Mutating an antibody Fv against a Streptomyces helix-turn-helix protein

A loop glutamate, touched by two of the antibody's heavy-chain loops, stands out in this largely acidic site on a Streptomyces helix-turn-helix domain-containing protein. All structures and binding outcomes here are computed predictions, and none comes from an assay.

Target: MNPRWTSELVHDQELKPSAKIVGVHMLLCPDAQTATEIAKAVGLHRATVSEALLVLREQEWVSRRHHLWIGEVA

Starting design: VH: EVQLEESGGGLVTPGGSLRLSCAASGYNMSNYGMSWVRQTPEKRLEWVAFINWDGSTKSYPDTVKGRFTISRDDAKNTLYLQMSSLQSEDTAMYYCTRNVNKAPGYWGRGTTLTVSS VL: QAVVTQESALTTSPGETVTLTCRSSTGAVTDSDYANWVQEKPDHLFTGLIGATSKRLAGVPVRFSGSLIGGKAALTITGAQTEDEAIYFCALFHNNRFVFGGGTKLTVL

Binder residues are marked HC (heavy chain) or LC (light chain), and unmarked residues are the target's. Numbering is sequential along each chain. The site joins a loop, Asp12 to Lys16, with helical residues including Glu51, Val55, Glu58 and Gln59. Each trial mutates the parent, meaning the best design so far.

Trial 1. Problem: Before HC N99H + HC N101H goes on the order sheet, does it hurt binding? Solution: No, it is predicted to be essentially neutral, and the parent stays. In CDR-H3, HC His99 preserves the hydrogen bond to Glu14. HC His101 still touches Gln59, but the bonds from this position to the Glu58 backbone and from LC Lys55 to the Gln59 backbone disappear, suggesting that neither is essential.

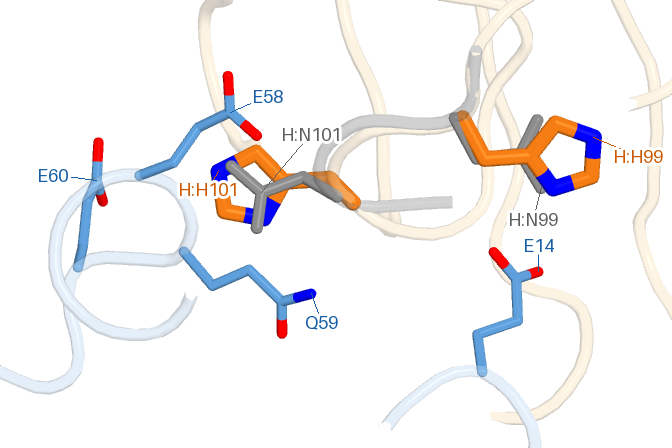
HC N99H + HC N101H near Glu14, Glu58 and Gln59, with old side chains gray, new ones orange and target residues blue. The close-ups each come from a single predicted structure, whose polar contacts are dashed; a bond that most other predictions lack is treated as absent in the text.

Trial 2. Problem: Is HC Y32R + LC D31S + LC F93L worth making? Solution: Probably not; binding is predicted to fall sharply. No reliable complex emerges. The parent's HC Tyr32, in CDR-H1, rests on Val55, while the two LC residues only graze the target. Putting a charge against that hydrophobic valine is a plausible cause, though it is not tested alone.

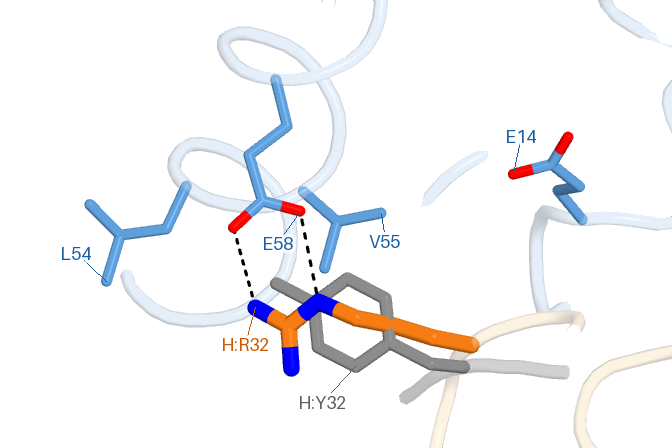
HC Y32R near Leu54, Val55 and Glu58.

Trial 3. Problem: Would the HC V100L + LC K55V variant lose grip on the target? Solution: Yes, its predicted grip loosens greatly. In the parent, HC Val100 lies against Glu58, and LC Lys55 in CDR-L2 reaches Gln59 and Glu60. The larger leucine may crowd CDR-H3, but the variant's placement is too uncertain to tell.

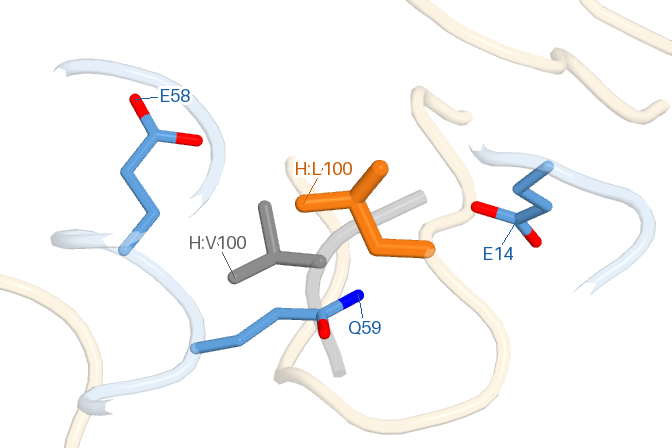
HC V100L near Glu14, Glu58 and Gln59.

Trial 4. Problem: Does LC Y34K + LC K55V bind more poorly than the parent, as a colleague thinks? Solution: Yes, the prediction agrees. In CDR-L1, LC Lys34 turns a glancing contact with Glu8 into a salt bridge, and HC Lys102 gains one with Glu14. LC Val55 still touches Glu60 but cannot hydrogen-bond to Gln59. Losing positive charge beside Glu60 may outweigh the gains.

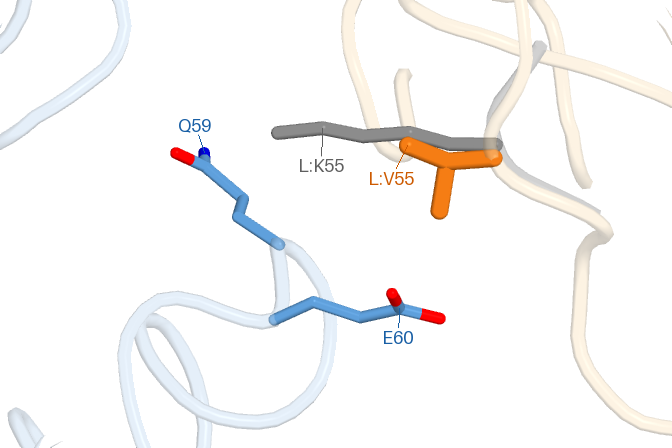
LC K55V beside Gln59 and Glu60.

Trial 5. Problem: What is the call on HC Y106F + LC K55N: keep, cut or indifferent? Solution: Cut; predicted binding worsens. HC residue 106 only skims Glu58 with either ring. The shorter, neutral LC Asn55 gives up the Gln59 bond and most contact with Glu60, again suggesting that lysine's reach or charge is useful here.

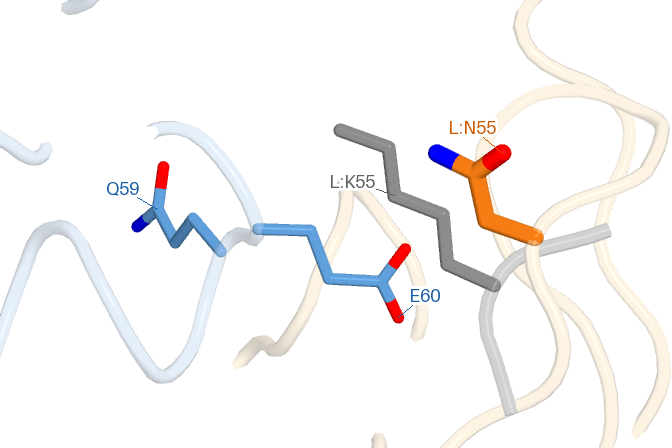
LC K55N beside Gln59 and Glu60.

Trial 6. Problem: What verdict does HC N99K + HC K102R deserve? Solution: Unfavourable; modelled binding goes down. HC Lys99 trades the hydrogen bond to Glu14 for a salt bridge, and HC Arg102 pairs with Glu8 as well as Asp12. Contacts around Gln59 rearrange. These changes do not readily explain the decline, but they show that extra salt bridges guarantee nothing.

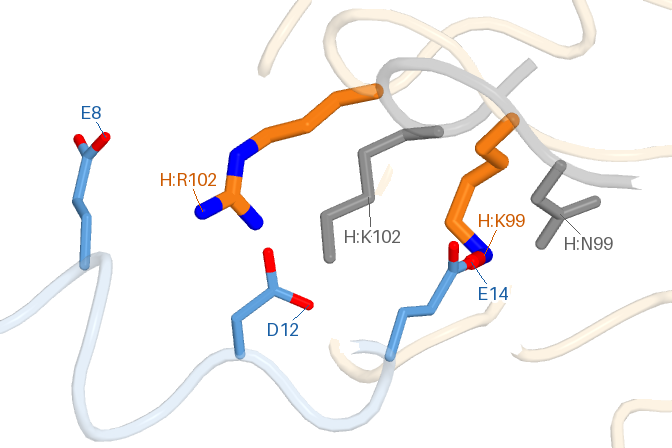
HC N99K + HC K102R with Glu8, Asp12 and Glu14.

Trial 7. Problem: Before HC G33N + LC F93L is ordered, does it hurt binding? Solution: No, it is predicted to help, and this variant becomes the parent. Where glycine offers no side chain, HC Asn33 in CDR-H1 hydrogen-bonds to the Gln13 backbone. LC Leu93 in CDR-L3 drops a faint contact with Glu14. That glutamate now bonds to the backbone of HC Asn101 and HC Lys102 instead of to HC Asn99, and it parts from HC Phe50. Better anchoring of the target loop may explain the gain, though neither mutation is isolated.

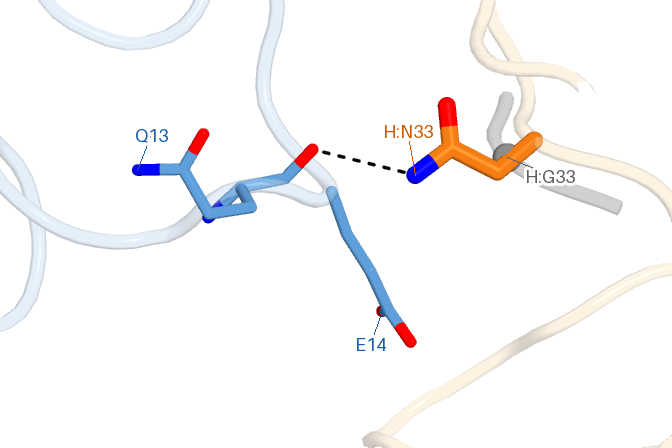
HC G33N beside Gln13 and Glu14.

Trial 8. Problem: Is HC N33K + HC V100H worth making? Solution: Probably not; a steep fall in binding is predicted. The mutations replace the asparagine bonded to Gln13 and the valine against Glu58, and no dependable binding mode remains. Either position may lack room for a larger side chain.

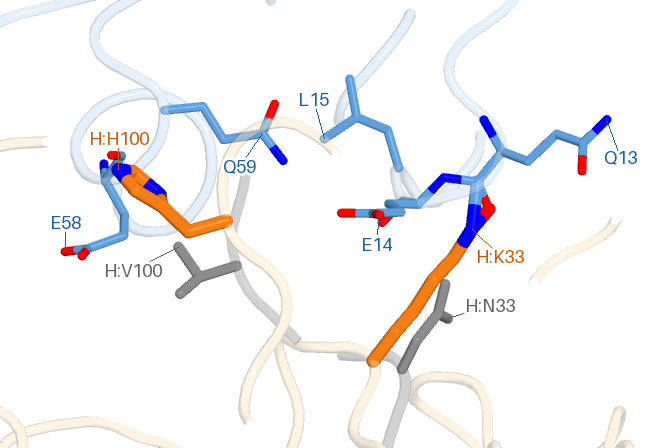
HC N33K + HC V100H near Gln13, Glu14 and Glu58.

Trial 9. Problem: If HC R98N + HC K102I were made, would it lose grip? Solution: Yes, its grip is expected to loosen severely. The parent's CDR-H3 forms salt bridges from HC Arg98 to Glu58 and from HC Lys102 to Asp12. Neutral replacements can make neither, which may be why the variant cannot be placed with confidence.

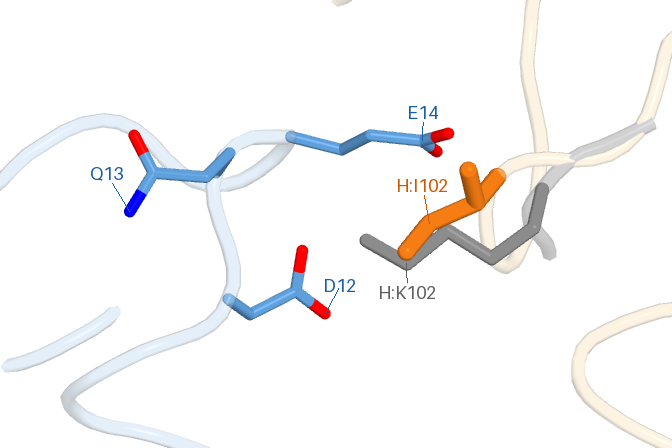
HC K102I near Asp12, Gln13 and Glu14.

Trial 10. Problem: A colleague expects HC N101L + LC N96L + LC F98Y to bind more poorly than the parent. Is that so? Solution: Yes, far more poorly, by prediction. In the parent, HC Asn101 touches Gln59 and bonds through its backbone to Glu14, while neither LC residue has a lasting contact. Leucine may unsettle that polar stretch of CDR-H3, but there is no trustworthy structure to check.

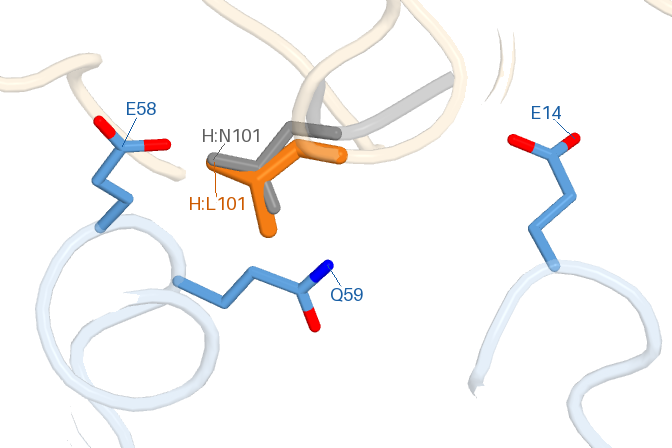
HC N101L near Glu14, Glu58 and Gln59.

Trial 11. Problem: Keep, cut or indifferent for HC N101K + LC K55V? Solution: Cut; computed binding worsens greatly, leaving the complex ill defined. LC Lys55 only brushes Gln59 in this parent, so suspicion leans toward the long, charged replacement for HC Asn101. However, LC K55V also appears in earlier setbacks.

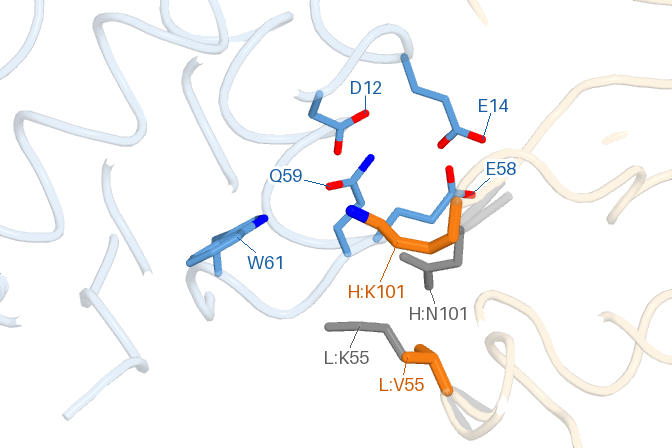
HC N101K + LC K55V, laid onto the parent's pose, near Glu14, Glu58 and Gln59.

Trial 12. Problem: What is the verdict on HC Y32L + HC R98K + HC N101A? Solution: Strongly unfavourable; predicted binding drops, with no convincing pose. The side chains meeting Val55, Glu58 and Gln59 all shrink together. Keeping hydrophobicity at HC 32 and charge at HC 98 is insufficient in this combination, and the blame cannot be divided.

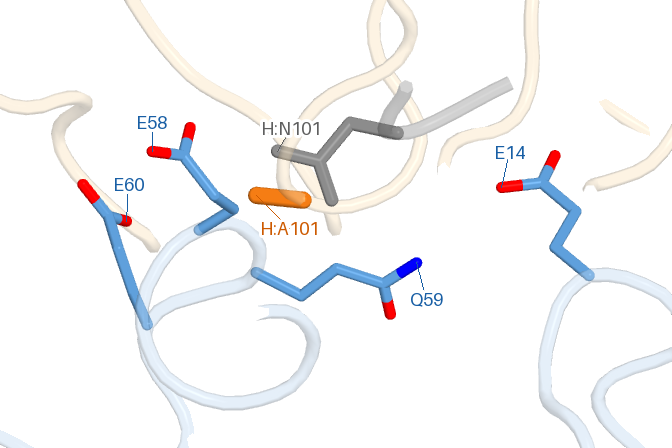
HC N101A near Glu14, Glu58 and Gln59.

Trial 13. Problem: Before HC S30V + HC N31D + HC R98V joins the order, does it hurt binding? Solution: Yes, predicted binding suffers badly, and the variant's placement is uncertain. The parent's HC Asn31 hydrogen-bonds to both Lys16 and Glu51, whereas aspartate could repel Glu51. HC Val98 cannot keep the Glu58 salt bridge. HC Ser30, at the edge of Lys16, has little contact to lose.

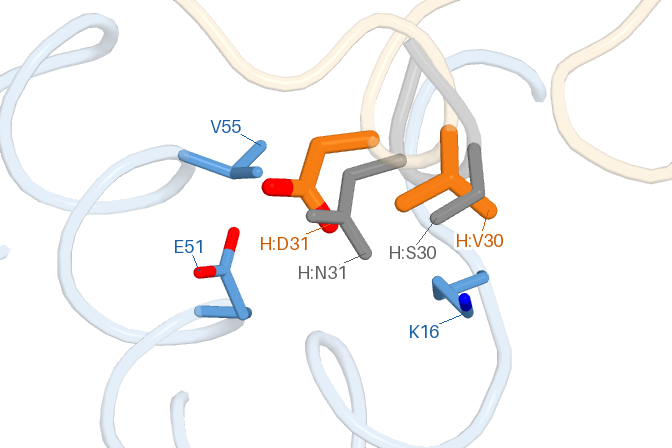
HC S30V + HC N31D, laid onto the parent's pose, near Lys16, Glu51 and Val55.

Trial 14. Problem: Is HC N28K + HC F50V + LC N96L worth making? Solution: Probably, yes. A gain in binding is predicted, and this variant becomes the parent. HC Lys28 in CDR-H1 keeps asparagine's contact with Glu51 and adds a salt bridge. LC Leu96 in CDR-L3 newly rests on Gln13, while HC residue 50 has no steady contact before or after. Glu14 returns to bonding with HC Asn99, and HC Asn101 leaves Gln59. Charge pairing and added packing could both contribute.

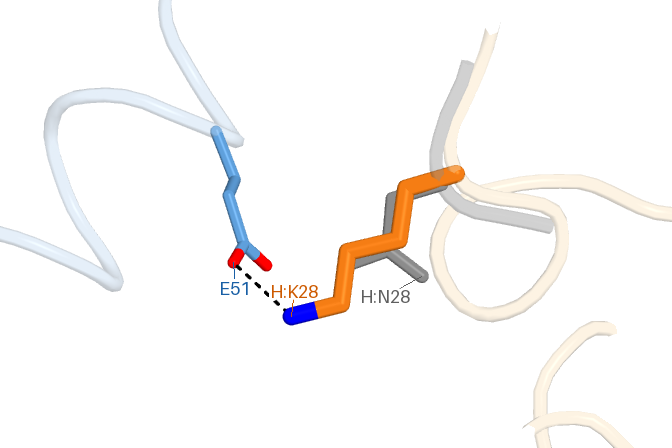
HC N28K beside Glu51.

Trial 15. Problem: Would HC K28N + HC Y32K lose grip on the target? Solution: Yes, its modelled grip loosens drastically, with no reliable pose. Both the Glu51 salt bridge and the ring against Val55 are removed. Earlier parents manage with HC Asn28, so replacing the tyrosine is the likelier main cause.

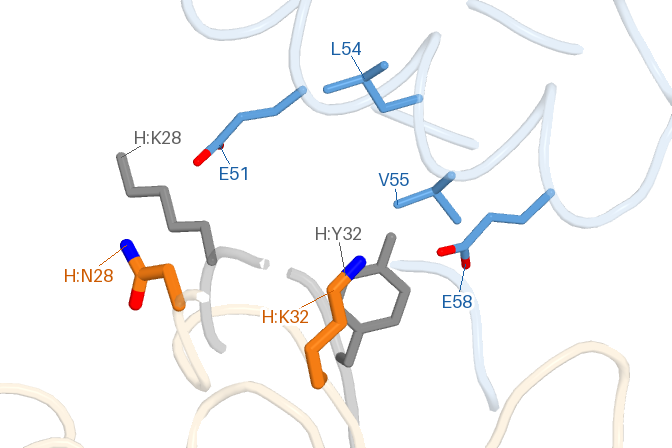
HC K28N + HC Y32K near Glu51, Leu54 and Val55.

The best design comes from trial 14 and carries HC N28K + HC G33N + HC F50V + LC F93L + LC N96L. It is predicted to bind far better than the start, with a confidently modelled interface.

Final design: VH: EVQLEESGGGLVTPGGSLRLSCAASGYKMSNYNMSWVRQTPEKRLEWVAVINWDGSTKSYPDTVKGRFTISRDDAKNTLYLQMSSLQSEDTAMYYCTRNVNKAPGYWGRGTTLTVSS VL: QAVVTQESALTTSPGETVTLTCRSSTGAVTDSDYANWVQEKPDHLFTGLIGATSKRLAGVPVRFSGSLIGGKAALTITGAQTEDEAIYFCALLHNLRFVFGGGTKLTVL

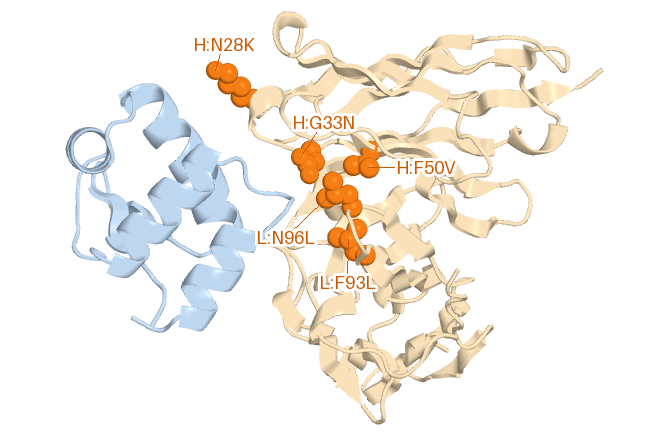
The whole final complex, with the target pale blue, the binder pale orange and side chains that differ from the start as orange spheres.

The predictions favour a binder that meets this target's acids with well-placed positive charges: HC Lys28 at Glu51, HC Arg98 at Glu58 and HC Lys102 at Asp12. Compact polar side chains supply hydrogen bonds, from HC Asn31 to Lys16 and Glu51, HC Asn33 to the Gln13 backbone, and HC Asn99 to Glu14, where histidine also appears tolerated. Packing comes from aromatic HC Tyr32 on Val55 and HC Trp53 on Leu15 through Pro17, and from aliphatic HC Val100 on Glu58 and LC Leu96 on Gln13.

The predictions disfavour variants that replace HC Tyr32, HC Arg98 or LC Lys55, enlarge HC Val100, or put an acid at HC 31. Added positive charge also fares poorly at HC 32, 33, 99 and 101, despite the acidic surface. Because every trial combines mutations, these preferences for single positions remain inferences.